The target is a DUF5626 domain-containing protein from Levilactobacillus brevis; the sequence shown may be one domain of it.

Target sequence: MAHSSALSWSASYTIVTSGNKIKNVSNIKVSTRLGAITKKYMVKDSASKVTLHLTRSIGAVKYQAALSAHMQKGKLYVTFT

Starting antibody Fv, heavy chain (H:) and light chain (L:), each numbered sequentially from its first residue: VH: QVQLVQSGAEVKKPGASVKVSCKASGYTSDDLAFHWVRQAPGQGLEWMGEIQYIDGYTNYNEKFNTRVTMTRDTSTSTVYMELSSLRSEDTAVYYCVLEEFLGLGGIKNYWGQGTTVTVSS VL: DIQLTQSPSFLSASVGDRVTITCSASTSVKYLEWYQQKPGKAPKLLIYTTSHLQSGVPSRFSGSGSGTEFTLTISSLQPEDFATYYCHQDTSIPDTFGQGTKLEIK

Predicted structure:
């Protein structure tokens, strides 16, 4: 699953599921046109939810974001915050 | 196992510079962030700045203005922090901190043992 | 700079006690970290992203909060928990730490 800002950056990763369970996460890719990605890490929030946390720095300004994948009732829900 | 080995203690006079090294081993990816954090005697923790290992991108605490410079040497797996125009207030233990990100493990956070820098007038 | 103010700065408690340490930020912080430091040692990360336990940290430690108010809780204090605790933010540059909470045996 993926997210990108039309302005400057993108993040994606691949999940492998079985029913509502997330079995594996791979192919984590984060890029930015401006500044640098200064922090990124994946958290398993539950058996059915994972979140990629990332920080982008442009000059002295940080932008922190989270990209979550949540399996519920056989459906994938993607949240960007 | 990740290990961070810092250079030895330094005694300096005001106005001099110090360059502290931090050699990393045991990490599995060059996609690393290093931070430098100092602690004056009996005091709390103070963040000095960060450097991205793979491309050398830096952010500095403006408190140090242009006195701090961070560099890395990928051929020796070593990062450096140089602090110039030393003052007695710069007397502290200087820590290098490594953050490594891979997979579902959350943050991998490792601290060196610290380097004591003493600035005596 | 985002100022982090810990409360209390000093705490005396007994083994078995429930302990809560508060970290208050001068402006909104997205995520908060908690570190433990014992005398003569480097700090050790306990909690990241406000509420996630670092690997190897006992489940008696927990973190919570959002916005400007965050807490670290130790549900049943053990002898090895007597240390200084620092909160940390990296929402904006520079990273900042709280002034510390020294937890001592009563």
């Amino acid at each position: 699953m993926a997210h990108s800002s039309a302005l400057s950056w993108s993040a994606s990763y691949t999940i492998v599921t079985s029913g509502n369970k997330i079995k594996n996460v791979s192919n984590i890719k984060v890029s930015t046109r401006l500044g640098a990605i200064t922090k990124k890490y994946m958290v398993k929030d539950s058996a059915s939810k994972v979140t990629l946390h990332l920080t982008r720095s442009i000059g002295a300004v940080k932008y922190q974001a989270a990209l979550s994948a949540h399996m519920q009732k056989g459906k994938l829900y993607v949240t960007f915050t | 196992q990740v290990q961070l080995v810092q250079s030895g203690a330094e005694v300096k006079k005001p106005g001099a510079s110090v360059k502290v090294s931090c050699k990393a081993s045991g990490y599995t990816s060059d996609d690393l962030a290093f931070h430098w954090v100092r602690q004056a005697p009996g005091q709390g923790l103070e963040w000095m700045g960060e450097i991205q290992y793979i491309d050398g991108y830096t952010n500095y605490n403006e408190k140090f203005n242009t006195r701090v410079t961070m560099t890395r040497d990928t051929s020796t797996s070593t990062v450096y922090m140089e602090l110039s125009s030393l003052r007695s207030e710069d007397t502290a233990v200087y820590y290098c901190v490594l953050e490594e990100f891979l997979g579902l493990g959350g943050i991998k956070n490792y601290w060196g043992q610290g380097t004591t820098v003493t600035v005596s007038s | 700079d985002i100022q982090l103010t810990q409360s209390p700065s000093f705490l005396s408690a007994s083994v078995g006690d429930r302990v809560t340490i508060t970290c208050s930020a001068s402006t909104s912080v997205k995520y908060l970290e908690w570190y433990q430091q014992k005398p003569g040692k480097a700090p050790k990360l306990l909690i990241y992203t406000t509420s996630h336990l670092q690997s190897g940290v006992p489940s008696r430690f927990s973190g919570s909060g959002s916005g400007t108010e965050f807490t670290l809780t130790i549900s049943s204090l053990q002898p090895e928990d007597f240390a200084t605790y620092y909160c940390h933010q990296d929402t904006s540059i520079p990273d900042t730490f709280g002034q510390g909470t020294k937890l001592e045996i009563k």

Every structure and every binding effect described here is a computer prediction, and none has been measured.

## Variant 1

Two edits come together: G to D at position H:106 in CDR-H3, and Y to F at position L:31 in CDR-L1. The pair is predicted to bind far more weakly, so the starting design remains the working design. Before the edits, H:G106 shares a backbone-to-backbone H-bond with the target's M42, while L:Y31 H-bonds to H53 and stacks against it. Afterwards neither new residue is placed with confidence. The aspartate adds bulk and charge where glycine has neither, and the phenylalanine loses a hydroxyl. Either could contribute, and this pair can't separate them.

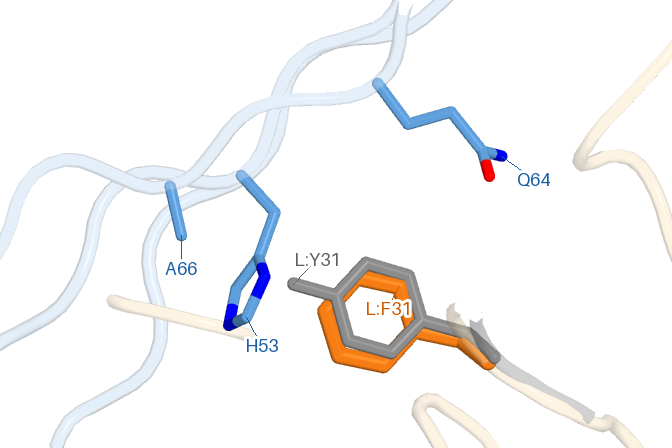
Y to F at position L:31, laid onto the earlier design's pose, with target residues H53, Q64 and A66; the old side chain is gray, the new one orange and the target blue. Throughout, dashed lines are the polar contacts of just the one model drawn; the text goes by what most predictions agree on, which may be fewer bonds.

## Variant 2

Now a single edit in CDR-H2: Y to T at position H:57. This variant is expected to be a weaker binder, and it is set aside. In the working design, H:Y57 lies against the target's G35 and A36, and its side chain H-bonds to the backbone of G59. The threonine has no reliable placement in the model, so its contacts can't be read. A likely reason for the loss is size: threonine keeps a hydroxyl but has no aromatic ring to cover that small-residue surface.

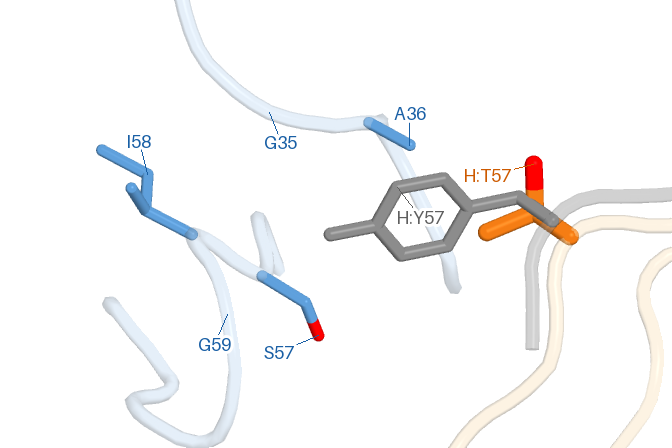
Y to T at position H:57, with target residues G35, A36, S57, I58 and G59.

## Variant 3

We move to CDR-L3 for two edits: D to S at position L:90 and I to K at position L:93. The modelled interaction gets much weaker, and the working design stands. L:D90 starts with a salt bridge to the target's K39, a side-chain H-bond to Q64, and backbone H-bonds to K62 and Q64. L:I93 rests on A60 and K62. Neither replacement settles into a dependable position. The charges offer a plausible reason: one edit removes a negative charge near lysines, and the other brings a positive charge towards K62. Their separate shares remain unknown.

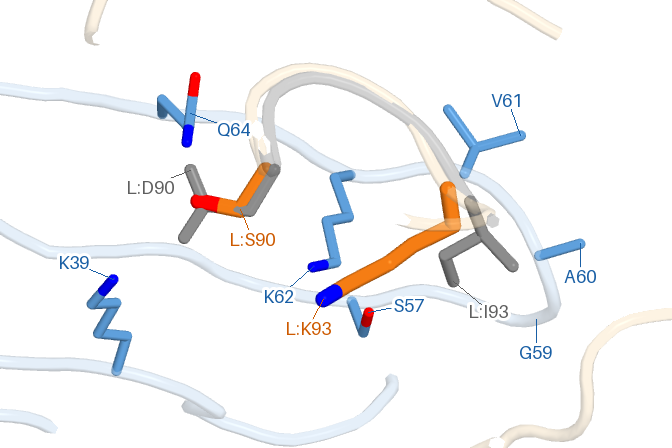
D to S at position L:90 and I to K at position L:93, laid onto the earlier design's pose, with target residues K39, S57, G59, A60, V61, K62 and Q64.

## Variant 4

The next pair spans both chains: F to L at position H:101 in CDR-H3, and Y to K at position L:31. It is predicted to impair binding, and it isn't carried forward. H:F101 begins packed on the target's K40, and L:Y31 has its H-bond and stacking contact with H53. The model places neither new side chain with confidence. Both edits remove an aromatic ring, and the lysine adds positive charge as well, which may be what hurts. The pair can't say which edit matters more.

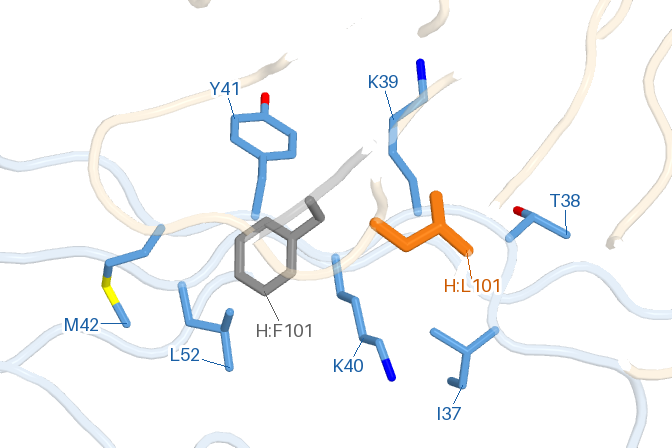
F to L at position H:101, with target residues I37, T38, K39, K40, Y41, M42 and L52.

## Variant 5

Here is one edit at a framework position: Y to F at position L:48. Predicted binding is essentially unchanged, and the working design is kept. The original tyrosine packs on the target's Y41. The phenylalanine still does, and it also reaches V43, while nearby L:H52 gains an H-bond to D45. The ring seems to be the useful part here, since losing the hydroxyl costs nothing noticeable. The extra contacts bring no clear predicted gain either.

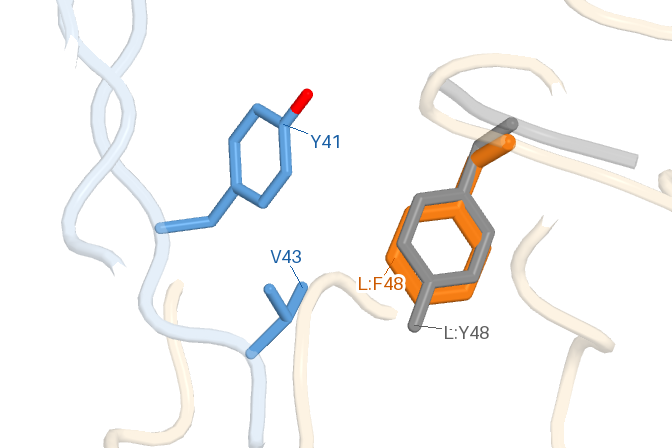
Y to F at position L:48, with target residues Y41 and V43.

## Variant 6

Two edits share CDR-H3: F to L at position H:101, and G to Y at position H:103. This variant is expected to be a weaker binder, so nothing changes in the working design. H:F101 packs on the target's K40, whereas H:G103 only grazes I28 and M42. With both edits in place, neither residue has a trustworthy pose. Losing a ring at one position and adding a bulky one at the other might each disturb the loop, but the contacts don't tell us which does.

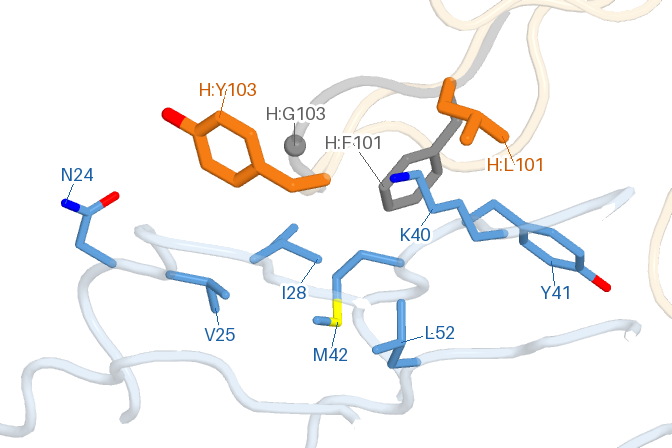
F to L at position H:101 and G to Y at position H:103, with target residues N24, V25, I28, K40, Y41, M42 and L52.

## Variant 7

Back to position H:57, this time Y to D, together with I to V at position H:107 in CDR-H3. The two are predicted to bind much more weakly, and the working design holds. H:Y57 brings its contacts with the target's G35 and A36 and its H-bond to the backbone of G59. H:I107 packs on K39 and Y41. Neither replacement is modelled with confidence. Aspartate gives up the aromatic surface, as threonine did, and adds a charge; valine is merely a little smaller than isoleucine. The first change looks more disruptive, though the pair doesn't prove it.

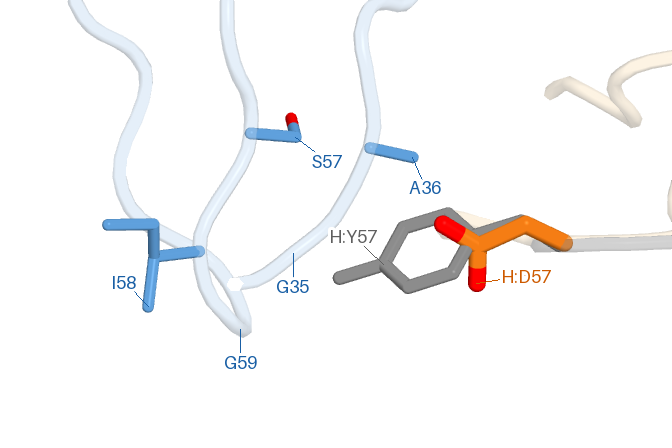
Y to D at position H:57, laid onto the earlier design's pose, with target residues G35, A36, S57, I58 and G59.

## Variant 8

A single edit: G to P at position H:103. The predicted binding stays about the same, and the working design is retained. Glycine makes only light contact with the target's I28 and M42 here. Proline packs more definitely on I28, a nonpolar match. That small added contact doesn't translate into a predicted improvement, but the position evidently tolerates proline.

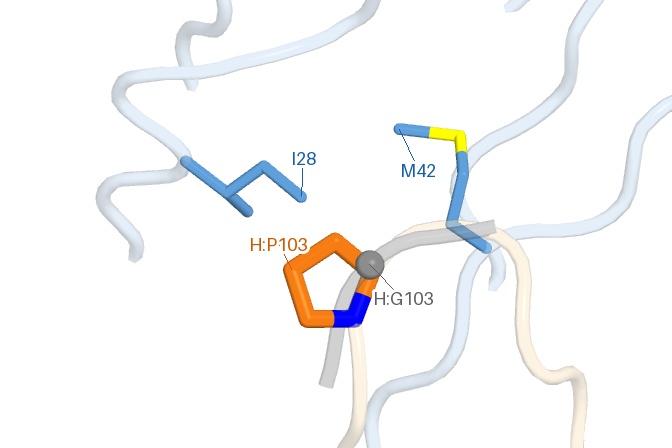
G to P at position H:103, with target residues I28 and M42.

## Variant 9

At position L:90, the edit is D to E. The outcome is a near tie in predicted binding, so the working design stays put. Glutamate keeps the salt bridge with the target's K39 and packs on it too. It also keeps the backbone H-bond to K62, but both H-bonds to Q64 are gone, and L:K30 loses its H-bond to the backbone of T81. Retaining the negative charge probably accounts for much of the tolerance, with gains and losses roughly balancing.

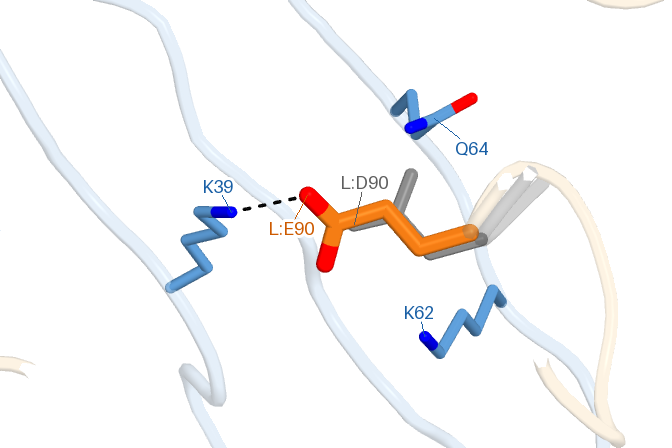
D to E at position L:90, with target residues K39, K62 and Q64.

## Variant 10

The mirror-image edit comes in CDR-H2: E to D at position H:50. This one is predicted to impair binding, and it goes no further. H:E50 has only slight contact with the target's T38 and K62 in the working design, and the aspartate has no reliable pose. Charge is conserved, so the shorter side chain is the likelier culprit. Still, such light starting contacts don't fully explain the loss.

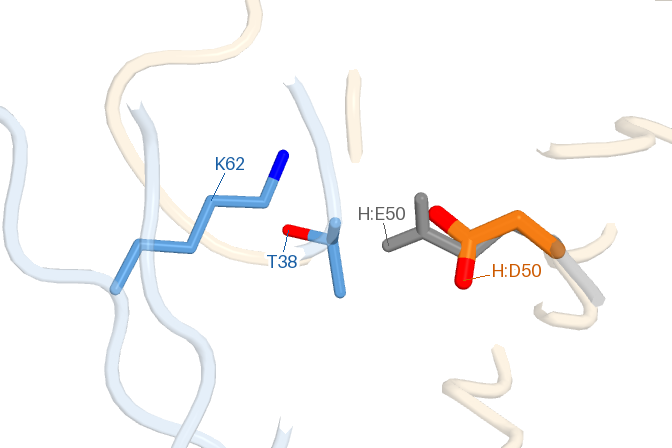
E to D at position H:50, with target residues T38 and K62.

## Variant 11

Two conservative edits arrive together: I to L at position H:107 and T to S at position L:91. The pair is predicted to bind more tightly, and it becomes the working design. H:L107 packs on the target's K39 and Y41, just as isoleucine did. L:T91 had only light contact with K62 and Q64, whereas L:S91 forms an H-bond to Q64. That new bond may help, but the contacts can't apportion the gain between the two edits.

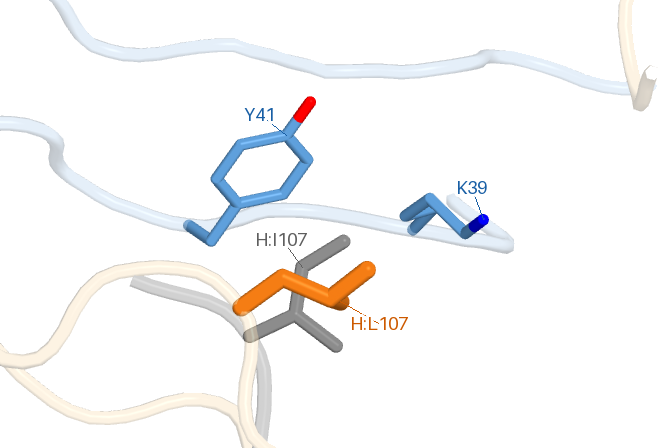
I to L at position H:107, with target residues K39 and Y41.

## Variant 12

On this new background, the edit is E to D at position H:99 in CDR-H3. The modelled interaction gets weaker, and the edit is dropped. H:E99 has a salt bridge with the target's K39; the aspartate makes no lasting contact with the target. L:T49 picks up packing on Y41, evidently not enough to compensate. Both residues are negative, so the shorter reach of aspartate is the natural suspect.

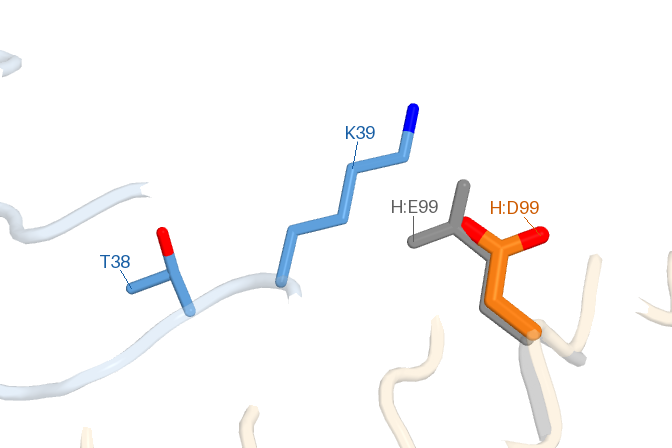
E to D at position H:99, with target residues T38 and K39.

## Variant 13

Position L:31 returns, now alone: Y to G. It is expected to be a much weaker binder, and the working design is untouched. L:Y31 H-bonds to the target's H53 and packs on it. Glycine has no side chain to do either, and the model can't place it confidently. With no companion edit, this large predicted loss can be assigned to removing the tyrosine side chain, though not to its ring or hydroxyl separately.

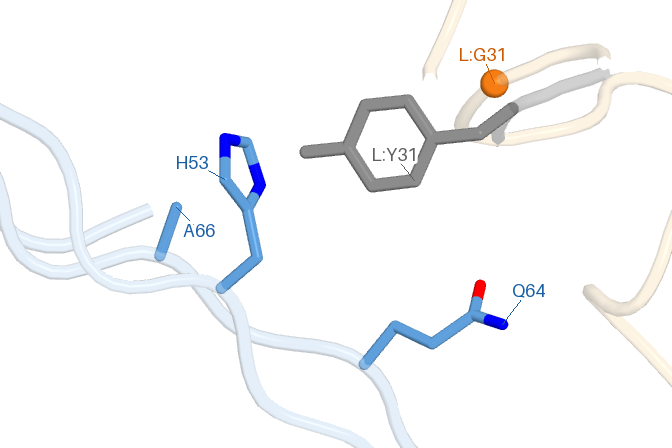
Y to G at position L:31, with target residues H53, Q64 and A66.

## Variant 14

In CDR-H2, the edit is N to S at position H:59. The variant is predicted to bind more weakly, so asparagine stays. Its H-bond to the target's S57 disappears, and the serine finds no stable contact in its place. Serine is polar too, but smaller, so it may simply fall short.

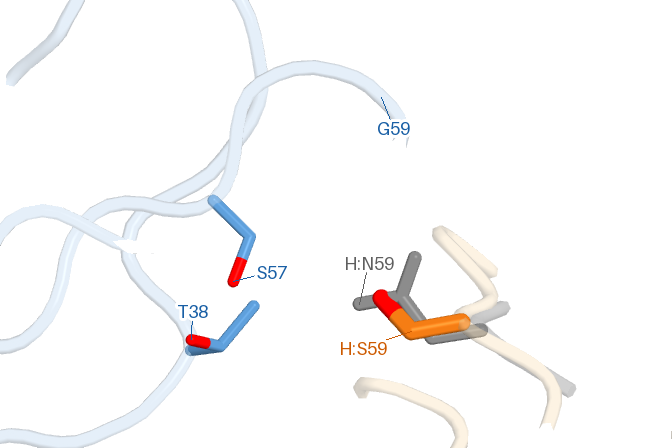
N to S at position H:59, with target residues T38, S57 and G59.

## Variant 15

Now K to R at position L:30, in CDR-L1. This edit is predicted to improve binding, and it joins the working design. Lysine already H-bonds to the backbone of the target's Q64 and T81 and packs on Q64. Arginine keeps all of that, adds packing on A65, and forms an H-bond to the side chain of T81. The positive charge is unchanged, so the larger group with more H-bonding capacity is a reasonable explanation.

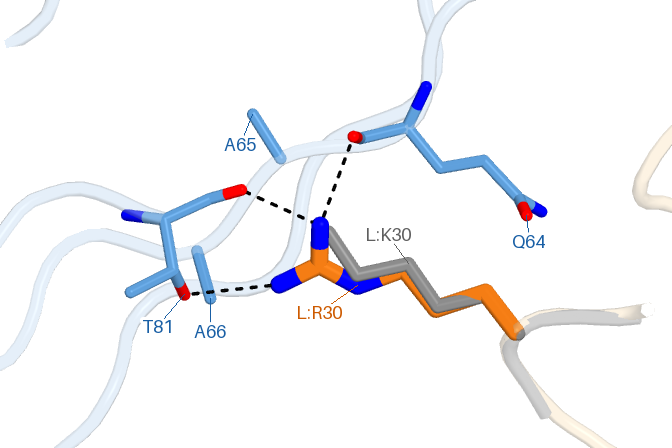
K to R at position L:30, with target residues Q64, A65, A66 and T81.

## Variant 16

The edit is D to N at position L:95, in CDR-L3. The modelled interaction gets stronger, and asparagine is carried forward. This is a surprise on charge alone: a salt bridge with the target's K62 gives way to an H-bond to the same lysine. Elsewhere, H:E99 gains packing on K39 and L:E33 gains a salt bridge with it, while H:Y57 loses packing on T38. Those gains around K39 may offset the lost charge pair, but the contacts don't settle the matter.

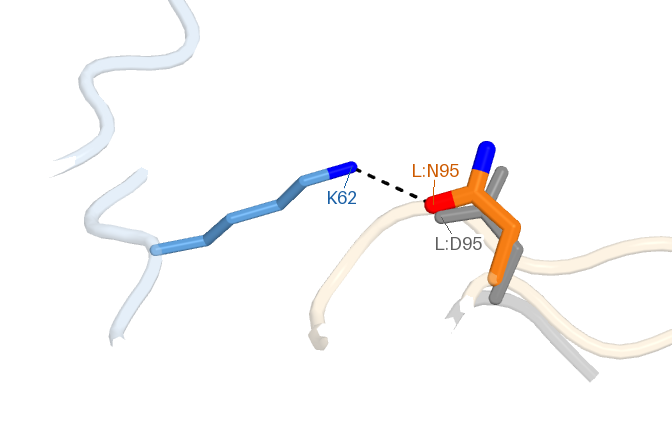
D to N at position L:95, with target residue K62.

## Variant 17

H:101 comes up again, this time as a lone edit: F to I. It is expected to be a weaker binder, and phenylalanine stays. In the current working design, H:F101 packs on the target's I28, K40, Y41 and L52. Isoleucine keeps only K40, and L:T49 loses its packing on Y41. Both side chains are nonpolar, so the smaller, non-aromatic surface is the probable weakness.

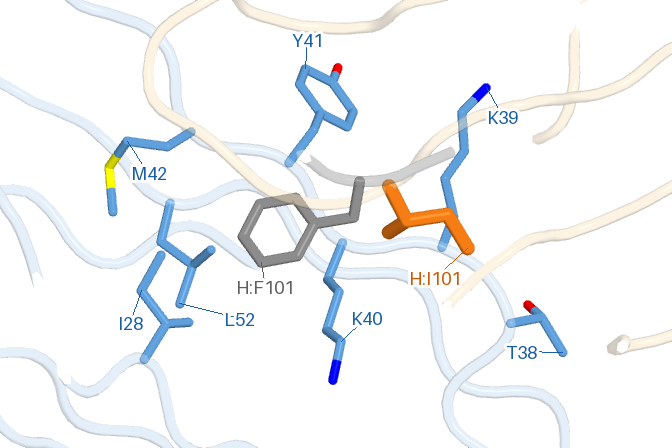
F to I at position H:101, with target residues I28, T38, K39, K40, Y41, M42 and L52.

## Variant 18

The same position takes one more edit: F to E at position H:101. It is predicted to bind far more weakly, and the working design is unchanged. The glutamate has no dependable pose. A negative charge might seem attractive beside the target's K40, but I28, Y41 and L52 also line this site, and a charged side chain is a poor substitute for a ring there.

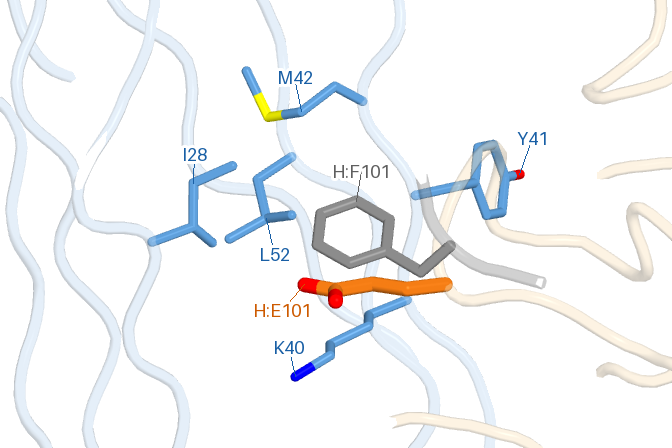
F to E at position H:101, laid onto the earlier design's pose, with target residues I28, K40, Y41, M42 and L52.

## The design that stands

The best design carries I to L at H:107, T to S at L:91, K to R at L:30 and D to N at L:95. It is predicted to bind much more tightly than the start, with moderate confidence in its modelled interface.

Final design: VH: QVQLVQSGAEVKKPGASVKVSCKASGYTSDDLAFHWVRQAPGQGLEWMGEIQYIDGYTNYNEKFNTRVTMTRDTSTSTVYMELSSLRSEDTAVYYCVLEEFLGLGGLKNYWGQGTTVTVSS VL: DIQLTQSPSFLSASVGDRVTITCSASTSVRYLEWYQQKPGKAPKLLIYTTSHLQSGVPSRFSGSGSGTEFTLTISSLQPEDFATYYCHQDSSIPNTFGQGTKLEIK

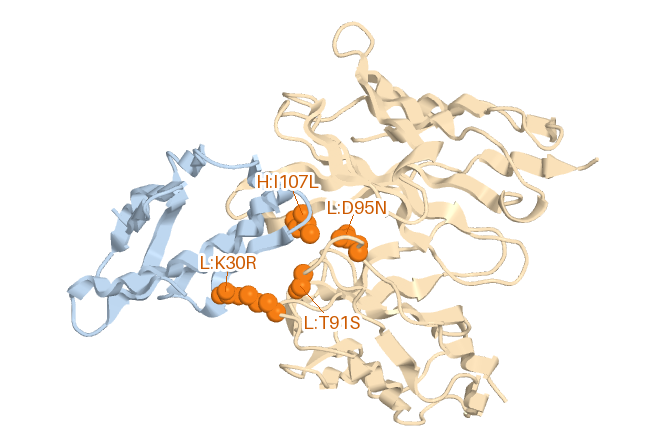
The whole final complex, with the target pale blue, the binder pale orange and the side chains that differ from the start shown as orange spheres.

## What this target wants from a binder

The predictions favor aromatic side chains at three positions. H:101 needs phenylalanine's broad nonpolar surface over I28, K40, Y41 and L52; isoleucine falls short, and glutamate is much worse. H:57 favors tyrosine against G35 and A36. L:31 favors tyrosine at H53, although its hydroxyl was never tested alone. At L:48, either tyrosine or phenylalanine serves.

The target's lysines favor well-placed negative charge, but length matters. H:99 and H:50 prefer glutamate to aspartate, while L:90 accepts either; its serine edit failed only alongside another. More charge isn't always better: at L:95, asparagine is preferred near K62.

For polar contacts, the predictions favor arginine at L:30, reaching Q64 and T81, and asparagine at H:59, reaching S57. Leucine at H:107 and serine at L:91 are favored as a pair, with the credit unassigned. H:103 tolerates proline.

What to avoid is trimming the aromatic anchors, placing a charge at H:101, or shortening the glutamates at H:50 and H:99. Lysine at L:93 and aspartate at H:106 are suspect, but each was seen only in a pair. Contacts made by H:D31, H:Q52 and H:L104 look useful in the model, yet no edit tests them.